Mutating an antibody Fv against a GIN domain from Cytophagales

The site on this putative auto-transporter adhesin head GIN domain-containing protein poses a problem of mixed chemistry. Its strands and loops set acidic and basic side chains among tyrosines and aliphatic residues, so a binder has to accommodate both signs of charge while covering nonpolar surface. Every structure and every effect on binding described here comes from computation, not experiment.

Target sequence: MPFAILALSGCSLDDITGNGPIINESRVVDDFHSIRLQIEADVYLLQDDEQTLRVETHENLLSIVDTYVSNGELIIKSNHNIKRARRLKVYISAPDFQNITLTGSGDIESENCLDLDNLNLKITGSGKINLCGMVDSLTASISGSGDINSYGLNAKDVDASLSGSGNIKVTAEESLTIKISGSGDVYYKGDPQINSKISGSGRVIRTY

Starting Fv: VH: EVQLVESGGGLVQPGGSLRLSCAASGYTYTHLPIHWVRQAPGKGLEWIGGIDPSDLDTIFSPKFKGRFTISADTSKNTAYLQMNSLRAEDTAVYYCARLTPSFAYAYWGQGTLVTVSS VL: DIQMTQSPSSLSASVGDRVTITCRASSSVISLEVHWYQQKPGKAPKLLIYSTNKLQSGVPSRFSGSRSGTDFTLTISSLQPEDFATYYCQQDYLGYTFGQGTKVEIK

Folding the sequences together gives this model.
Amino acid sequence: MPFAILALSGCSLDDITGNGPIINESRVVDDFHSIRLQIEADVYLLQDDEQTLRVETHENLLSIVDTYVSNGELIIKSNHNIKRARRLKVYISAPDFQNITLTGSGDIESENCLDLDNLNLKITGSGKINLCGMVDSLTASISGSGDINSYGLNAKDVDASLSGSGNIKVTAEESLTIKISGSGDVYYKGDPQINSKISGSGRVIRTY
Amino acid sequence: EVQLVESGGGLVQPGGSLRLSCAASGYTYTHLPIHWVRQAPGKGLEWIGGIDPSDLDTIFSPKFKGRFTISADTSKNTAYLQMNSLRAEDTAVYYCARLTPSFAYAYWGQGTLVTVSS
Amino acid sequence: DIQMTQSPSSLSASVGDRVTITCRASSSVISLEVHWYQQKPGKAPKLLIYSTNKLQSGVPSRFSGSRSGTDFTLTISSLQPEDFATYYCQQDYLGYTFGQGTKVEIK
């Protein structure tokens, strides 16, 4: 009776690596106002009246990178494990962005400076969010080791929560409420009224 | 208003080198790619390559890879085209252009003439 | 890279004529998009149509774009004196390649 030594050959080391020429593919999806990034990709956000979505990556990865809308949220994920990609970029334009969730190790950056009412940023992995613009109310939370690097995002009221070892960098005009239950730091610019609750070794640091 | 201004064109001998600049202003879009396109006298438009300002990653037409390089200085909002081992057939007007989110060239510079002649 | 075969290479027309210019893509990929540009002598190209059939802001509505299979078409419904120029198509799916151009001349 042959024993299948081949059971170990299915490990993640044989997963897909990006290969072939770089394709820029336009995709049509339902209207969305929120984004969930679940893979290691570079996502670029542009606020514009027209909604567009483009995926730029190796030819063999296009069918693997899945983009669809569920309950107003654009989900960017992979049907397979992507071991390495030299170029995996997602260009998004939309009139509004309400929730931006990053559950992987990718990066999200703004292409222009945004002008929003309410914005919720959430990182539950090790990725980075870097935004520019103005917002009335900002909620920023990290439950991992990622970073929110958004000194350029000028907010009236900020609620920052950090339960890991990442960092949150914000500009607050009027109020800043902070919870830290880990070793990460919250850095801020501006002269807001501050309320903080720290139950770990993290710090609240003013930057000029 | 987005504006693009190329500079650095001129007369150069075969085998020479030249660096072109594309200065951008009117910053509506900070990370959309900047591309270089050329047009030989009496000929059509020819894509050379482009650069993403956000990570300085480049893509090239296979025709130009190896002889030309593209770089950018984001603190100056300027992209560069370094051209080496120039030949007579490289004589052209060189344009920089910036992509929209739809990946169309909506913004063009005025062009700068490069003449490769002995 | 994807080749764009543009036809005709030149045409002569009168003011008021309907003008049609065609680019054939070397690929039948459904998501392929084509942009159209106008260029006058000594000037940079000007975007007319983006994403196959969308009119760029500030461009007159006599310009339109369409697709049938691998054939992309720019139409000028009633040619005006300012429309005598060279027209280029360009795809952005694989590479950023242009058609060879169509010169529209006064008859």
């Amino acid at each position: 009776m042959p024993f299948a030594i081949l059971a170990l050959s299915g490990c993640s080391l044989d997963d897909i690596t990006g290969n072939g020429p770089i394709i820029n593919e336009s995709r049509v999806v339902d209207d969305f106002h929120s984004i969930r990034l679940q893979i290691e990709a570079d996502v670029y956000l542009l606020q514009d009246d027209e909604q567009t979505l483009r995926v730029e990556t190796h030819e063999n990865l296009l069918s693997i990178v899945d983009t669809y809308v569920s309950n107003g949220e654009l989900i960017i994920k992979s049907n397979h494990n992507i071991k390495r990609a030299r170029r995996l970029k997602v260009y998004i334009s939309a009139p509004d962005f309400q929730n931006i969730t990053l559950t992987g190790s990718g990066d999200i950056e703004s292409e222009n400076c945004l002008d929003l009412d309410n914005l919720n940023l959430k990182i539950t992995g090790s990725g980075k969010i870097n935004l520019c613009g103005m917002v009335d109310s900002l909620t920023a939370s990290i439950s991992g080791s990622g970073d929110i690097n958004s000194y350029g995002l000028n907010a009236k009221d900020v609620d920052a929560s950090l339960s890991g070892s990442g960092n949150i960098k914000v500009t607050a005009e009027e109020s800043l409420t902070i919870k830290i239950s880990g070793s990460g730091d919250v850095y801020y610019k501006g002269d807001p009224q501050i309320n903080s609750k720290i139950s770990g070794s993290g710090r609240v640091i003013r930057t000029y | 208003e987005v504006q693009l201004v190329e500079s650095g064109g001129g007369l150069v001998q075969p085998g020479g080198s030249l660096r072109l600049s594309c200065a951008a202003s009117g910053y509506t879009y900070t990370h959309l790619p900047i591309h270089w396109v050329r047009q030989a006298p009496g000929k059509g438009l020819e894509w050379i390559g482009g650069i993403d300002p956000s990570d300085l990653d480049t893509i090239f037409s296979p025709k130009f890879k190896g002889r030309f390089t593209i770089s950018a200085d984001t603190s100056k909002n300027t992209a560069y085209l370094q051209m080496n081992s120039l030949r007579a057939e490289d004589t052209a007007v060189y344009y920089c252009a910036r992509l929209t989110p739809s990946f169309a060239y909506a913004y063009w510079g005025q062009g700068t003439l490069v003449t490769v002649s002995s | 890279d994807i080749q764009m075969t543009q036809s005709p290479s030149s045409l002569s027309a009168s003011v008021g004529d309907r003008v049609t210019i065609t680019c054939r893509a070397s690929s039948s990929v459904i998501s392929l998009e084509v942009h159209w540009y106008q260029q006058k002598p000594g000037k940079a190209p000007k975007l007319l149509i983006y994403s196959t059939n969308k009119l760029q802001s500030g461009v007159p509505s006599r310009f339109s774009g369409s697709r049938s299979g691998t054939d992309f078409t720019l139409t000028i419904s009633s040619l005006q004196p300012e429309d005598f120029a060279t027209y280029y198509c360009q795809q952005d799916y694989l590479g950023y390649t242009f058609g060879q151009g169509t010169k529209v001349e006064i008859k």

Numbering is sequential along each chain. Binder residues carry a VH or VL label, and unlabelled residues belong to the target. Each candidate is built on and compared with the template, the best design so far.

Candidate 1. VH S54T adds a methyl group to a CDR-H2 serine that grazes Tyr44, and VL Y96F removes the hydroxyl from a CDR-L3 tyrosine lying loosely against Asn24 and Glu56. Next to the template, the variant is predicted to bind far worse. No reliable pose emerges, and the effects of the two small mutations cannot be separated.

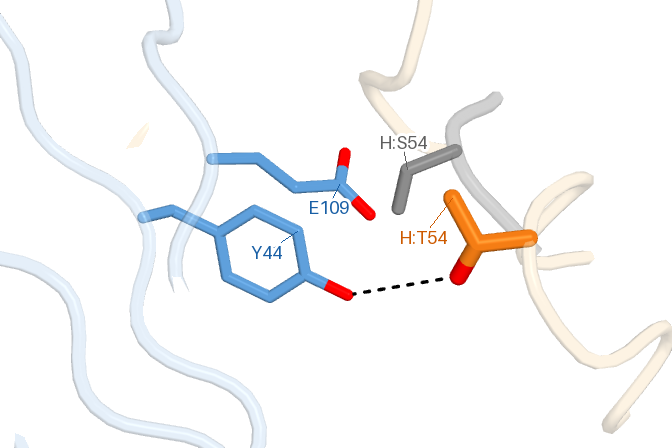
VH S54T near Tyr44 and Glu109, with the old side chain gray, the new one orange and target residues blue. Throughout, dashed lines are the polar contacts of just the one model drawn; some don't hold up in repeat predictions, and the text doesn't count them.

Candidate 2. VH Y29E/T30G alters CDR-H1, where VH Tyr29 rests on Leu46 and VH Thr30 skims Ser110 and Glu111. By calculation, the pair appears to compromise binding severely. The complex cannot be modelled with confidence. Trading a ring for a carboxylate near an acidic loop could be costly, as could the flexibility of glycine.

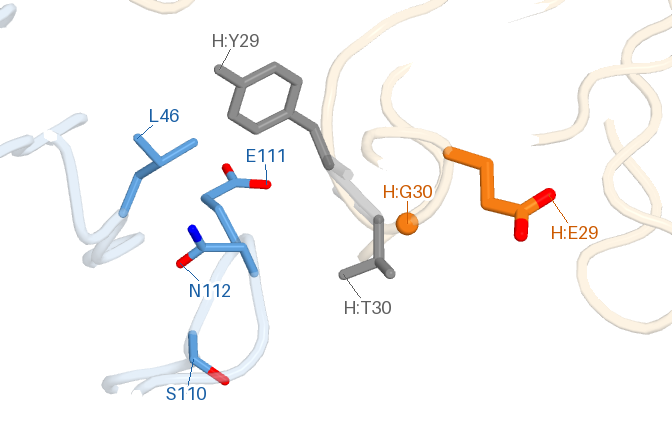
VH Y29E/T30G laid onto the earlier design's pose, with Leu46, Ser110, Glu111 and Asn112.

Candidate 3. VL Y93R replaces a CDR-L3 tyrosine that lies across Ile23 and Glu25 and shares a main-chain hydrogen bond with Asn24. This form of the binder is expected to grip the target much less tightly. Its placement is uncertain, but a flexible, charged side chain may be a poor substitute for a flat ring on this strand.

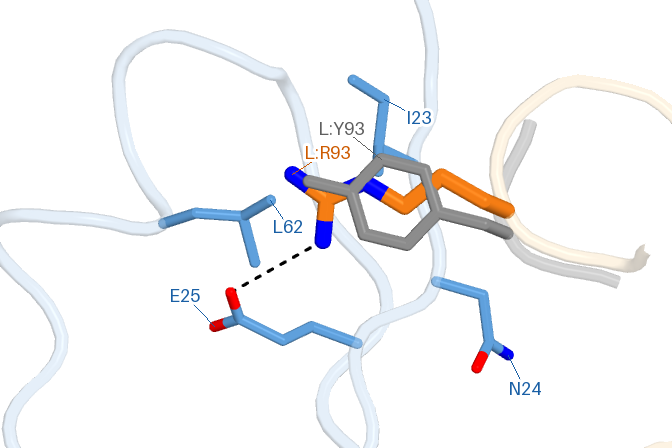
VL Y93R with Ile23, Asn24, Glu25 and Leu62.

Candidate 4. VL Y96E puts an acid in place of the tyrosine that brushes Asn24 and Glu56. In silico, affinity declines steeply relative to the template. There is no dependable pose to inspect, though repulsion from Glu56 could add to the cost of losing the tyrosine.

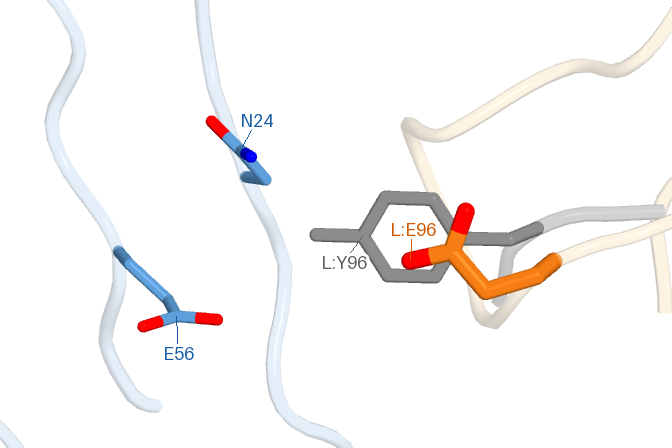
VL Y96E beside Asn24 and Glu56.

Candidate 5. VL Y96P swaps the same lightly touching tyrosine for proline. Predicted affinity decreases sharply, again without a settled pose. All three candidates that remove VL Tyr96 also lose its hydroxyl, which may matter more than its sparse contacts suggest, although proline could distort the loop as well.

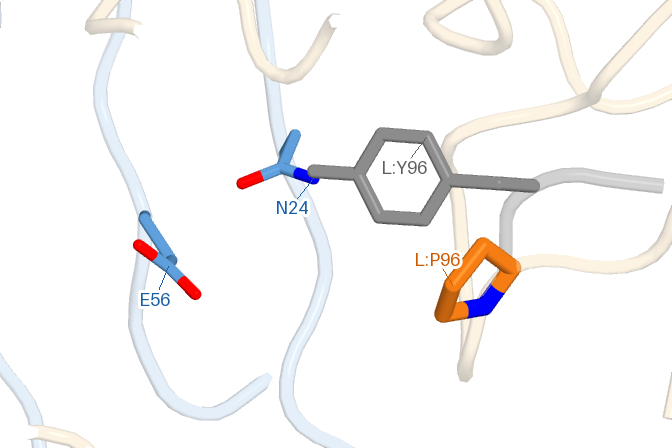
VL Y96P beside Asn24 and Glu56.

Candidate 6. VH F103L shrinks a CDR-H3 phenylalanine nestled against Asn24, Arg54 and Tyr91. The variant is modelled to bind worse than the template. Leucine keeps Asn24 and Tyr91 but loses Arg54, and the salt bridge from VL Lys54 to Glu50 disappears amid other small rearrangements. An aromatic face probably suits the flat, cationic end of arginine better than an aliphatic branch does.

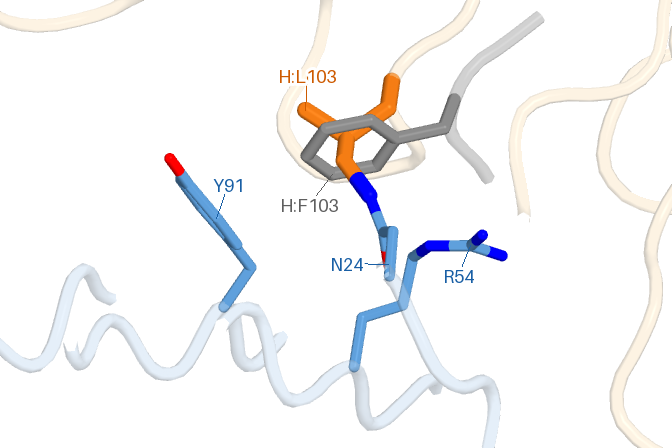
VH F103L among Asn24, Arg54 and Tyr91.

Candidate 7. VH T30S trims the threonine bordering Ser110 and Glu111, while VL L94R replaces a CDR-L3 leucine resting on Pro21 and Ile23. Together they appear to boost computed binding, and this candidate becomes the template. VH Ser30 only grazes Glu111, and VL Arg94 covers the same residues as leucine, presumably with its hydrocarbon stem. These contacts do not explain the gain.

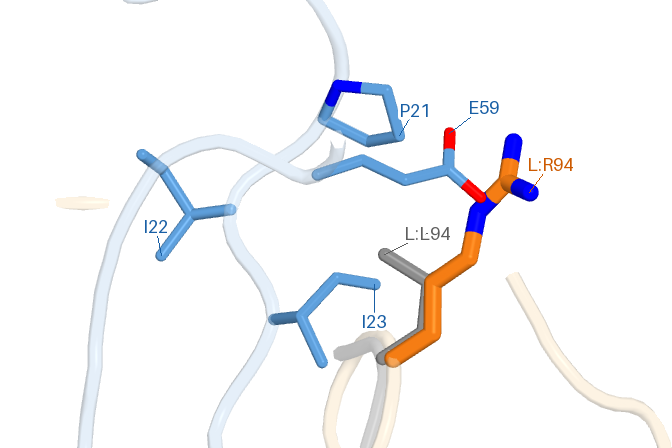
VL L94R with Pro21, Ile22, Ile23 and Glu59.

Candidate 8. VL Y93R is now made on the new template, where the tyrosine still spans Ile23 and Glu25 and pairs with the Asn24 backbone. This form is predicted to hold the target far less tightly. Arginine keeps those contacts and adds a salt bridge to Glu25, but VL Ser31 loses its hydrogen bond and packing with that glutamate. The ion pair seems a poor exchange for the ring and the serine contact.

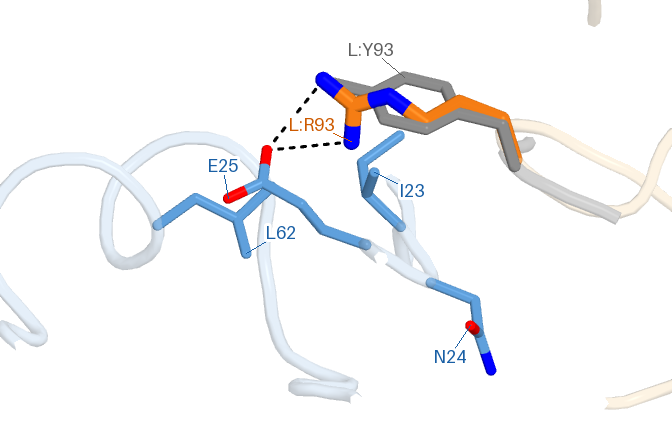
VL Y93R alongside Ile23, Asn24, Glu25 and Leu62.

Candidate 9. VH H31Y and VL S31K change two hydrogen-bonding residues: the CDR-H1 histidine bonds to Glu109 and leans on Glu111, and the CDR-L1 serine bonds to Glu25. In silico, affinity falls below the template's. VH Tyr31 still touches Glu111 and VL Lys31 touches Glu25, but both hydrogen bonds vanish and the lysine forms no salt bridge. Either loss could be responsible.

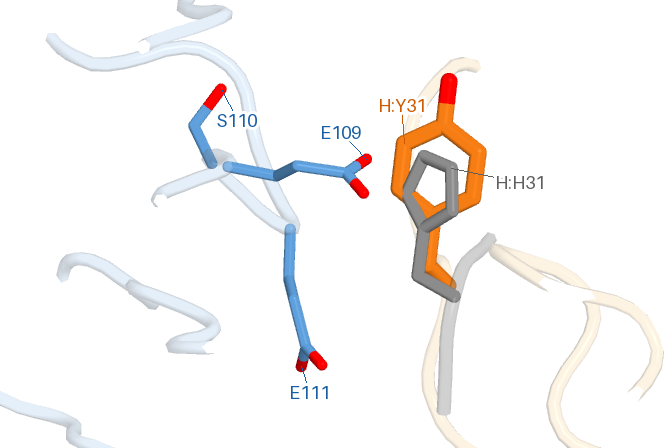
VH H31Y with Glu109, Ser110 and Glu111.

Candidate 10. VH S30T restores threonine where serine makes only glancing contact with Glu111. Predicted affinity is maintained, and the template keeps serine. Threonine gains hydrogen bonds with Glu111, while VL Tyr96 loses one to Glu56, so the changes may offset each other. Serine is evidently not essential to the gain in candidate 7.

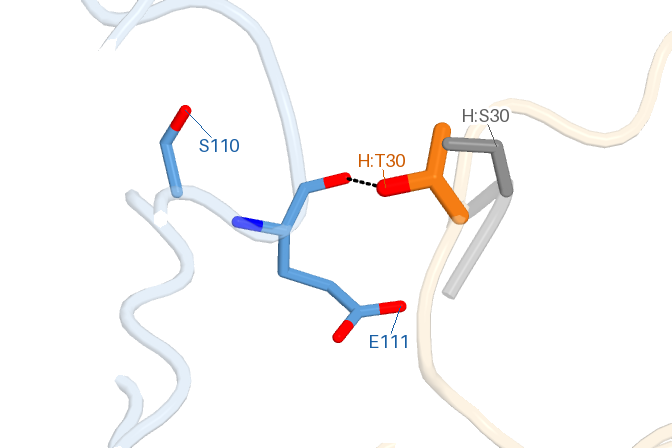
VH S30T next to Ser110 and Glu111.

Candidate 11. VH P101F enlarges a CDR-H3 proline that sits against Leu46 and Ser93. Next to the template, the variant is predicted to bind better, and it is carried forward. The phenyl ring reaches Tyr44, Leu45, Leu46, Tyr91, Ile92 and Glu111. VH His31 gains contacts too, although VH Leu32 and VH Asp52 each give up a hydrogen bond. The likely benefit is burial of a largely hydrophobic patch that proline only partly covers.

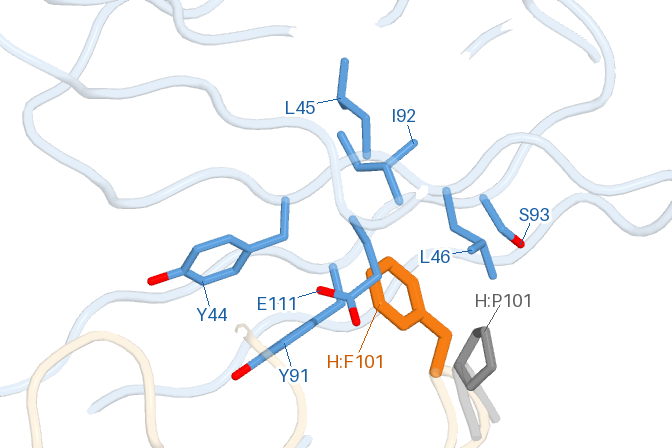
VH P101F with Tyr44, Leu45, Leu46, Tyr91, Ile92, Ser93 and Glu111.

Candidate 12. VH D52Q/F103D neutralizes a CDR-H2 aspartate that bridges to Arg87 and Lys89 while lying near Glu56, and makes an acid of the phenylalanine on Asn24, Arg54 and Tyr91. The calculation points to heavily compromised binding. The pose shifts, neither new residue finds a lasting contact, and hydrogen bonds to Arg54 and Glu25 are lost. Candidate 6 makes loss of the ring the stronger suspect.

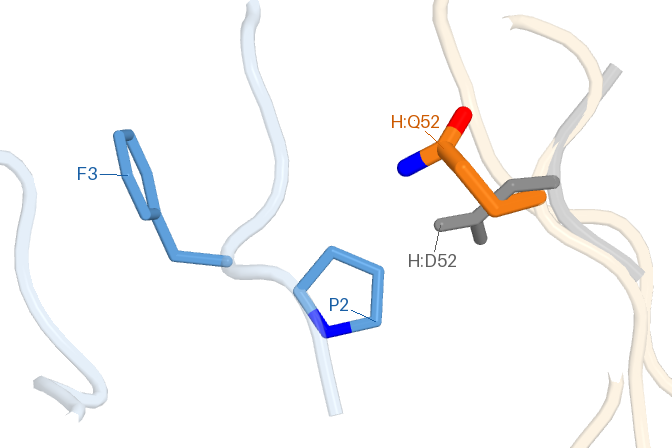
VH D52Q, with the old binder laid onto the new pose and the target's Pro2 and Phe3 drawn.

Candidate 13. VL Y93L substitutes an aliphatic side chain for the tyrosine over Ile23 and Glu25. This form is expected to grip less tightly. Leucine retains both contacts and the backbone bond to Asn24, while VL Arg94 slips off Pro21 and CDR-H2 gains some polar contacts. With arginine also disfavored, the broad ring itself seems to fit this strand best.

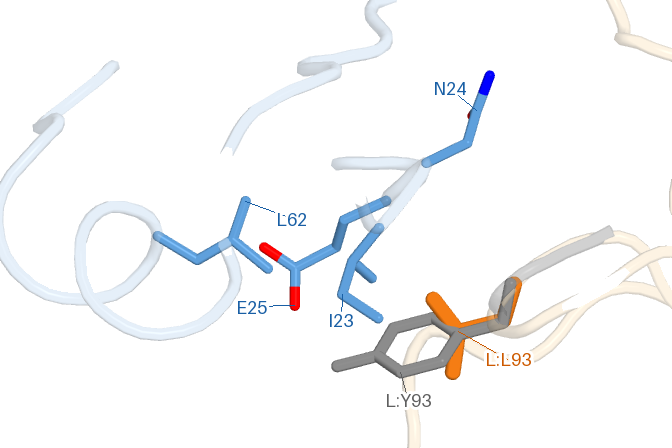
VL Y93L with Ile23, Asn24, Glu25 and Leu62.

Candidate 14. VH S102K lengthens a CDR-H3 serine whose backbone bonds to Arg54, and VL R94L returns leucine to the position on Pro21 and Ile23. Modelled affinity declines relative to the template. VL Leu94 packs as arginine does, and VH Lys102 keeps the backbone bond, touches Thr52 and forms salt bridges with Asp48 and Glu50. The contacts alone do not account for the decline.

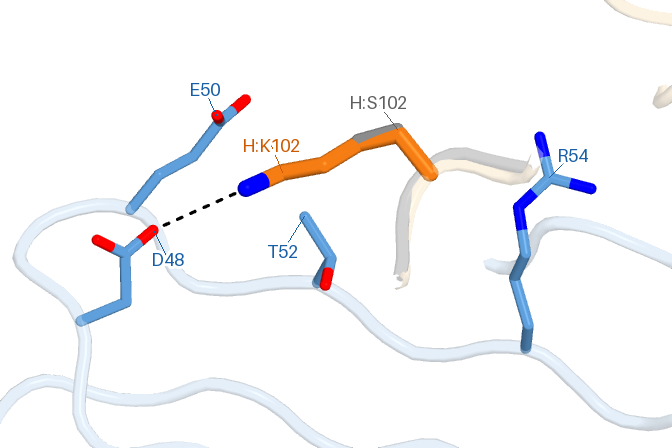
VH S102K with Asp48, Glu50, Thr52 and Arg54.

Candidate 15. VL R94L alone replaces the arginine lying on Pro21 and Ile23. Computed affinity holds steady, and the template is unchanged. Leucine covers the same pair, so charge seems unnecessary here, and neither mutation of candidate 7 can claim that gain alone. The result also implicates VH Lys102 in candidate 14, perhaps because its salt bridges fail to repay the cost of desolvating and immobilizing a lysine.

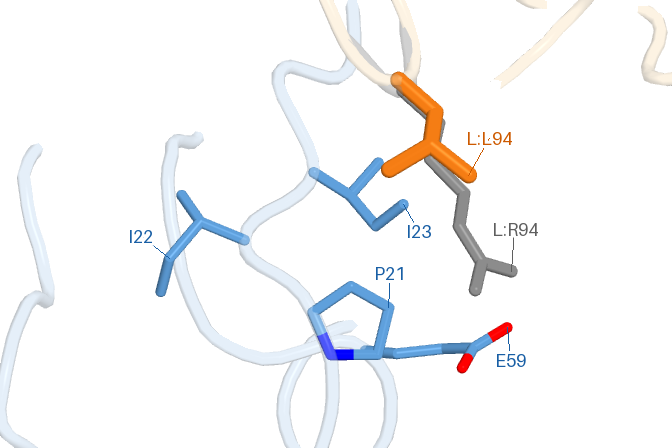
VL R94L with Pro21, Ile22, Ile23 and Glu59.

Candidate 16. VH F101V/S102K changes both the ring covering the patch around Tyr44, Leu46 and Tyr91 and the serine bonded to Arg54. The variant is predicted to bind worse than the template. Valine reaches only Leu46, and lysine again pairs with Asp48 and Glu50 but now lacks the backbone bond to Arg54. VH His31 also loses a hydrogen bond to Glu111. Both mutations plausibly contribute.

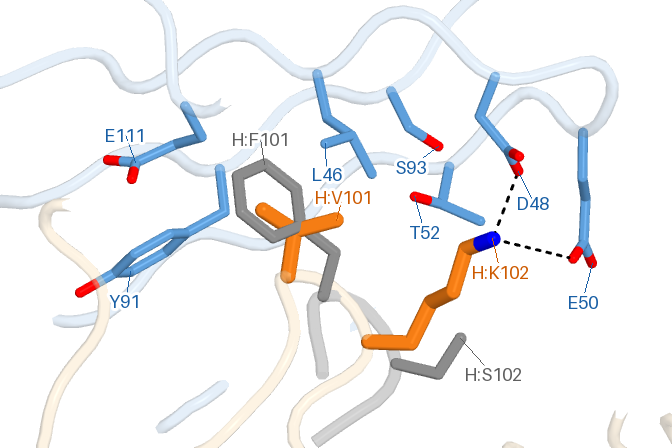
VH F101V/S102K with Leu46, Asp48, Glu50, Thr52, Tyr91, Ser93 and Glu111.

Candidate 17. VH D52Q alone removes the charge that pairs with Arg87 and Lys89 near Glu56. It appears neutral for predicted binding and is not adopted. Glutamine hydrogen-bonds to Tyr44, Lys89 and Tyr91, which, along with relief of the repulsion from Glu56, may compensate for the lost salt bridges. This points to VH F103D as the main liability in candidate 12.

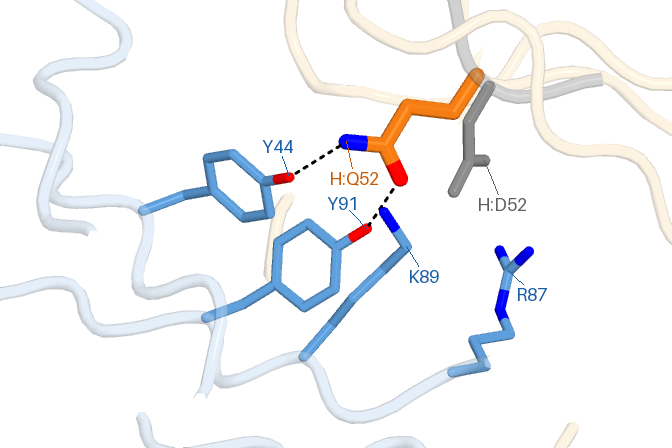
VH D52Q with Tyr44, Arg87, Lys89 and Tyr91.

The best design overall is candidate 11, which carries VH T30S/P101F and VL L94R. Its interface is modelled with confidence, and it is predicted to bind far better than the starting Fv.

Final Fv: VH: EVQLVESGGGLVQPGGSLRLSCAASGYTYSHLPIHWVRQAPGKGLEWIGGIDPSDLDTIFSPKFKGRFTISADTSKNTAYLQMNSLRAEDTAVYYCARLTFSFAYAYWGQGTLVTVSS VL: DIQMTQSPSSLSASVGDRVTITCRASSSVISLEVHWYQQKPGKAPKLLIYSTNKLQSGVPSRFSGSRSGTDFTLTISSLQPEDFATYYCQQDYRGYTFGQGTKVEIK

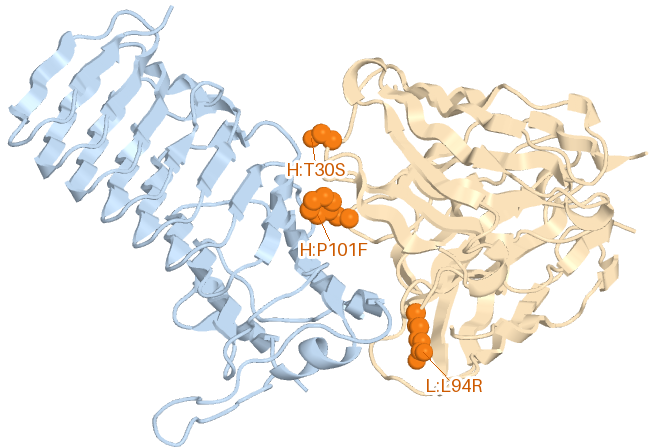
The whole final complex, with the target pale blue, the binder pale orange and side chains that differ from the start as orange spheres.

The predictions favor aromatic side chains on this target's strands: phenylalanine at VH 101 over Tyr44, Leu46 and Tyr91, phenylalanine at VH 103 against Arg54, and tyrosine at VL 93 along Ile23 and Glu25. They also favor keeping VL Tyr96 near Glu56 and a small residue at VH 102. The hydrogen bonds from VH His31 and VL Ser31 to glutamates look worth preserving, though these were tested only together.

There is more latitude at VH 30 (serine or threonine), VL 94 (arginine or leucine) and VH 52 (aspartate or glutamine), each varied singly. The predictions argue against replacing the key rings with smaller or charged side chains, and against adding lysine or arginine merely because an acid is nearby, since a new salt bridge here is no assurance of better computed binding.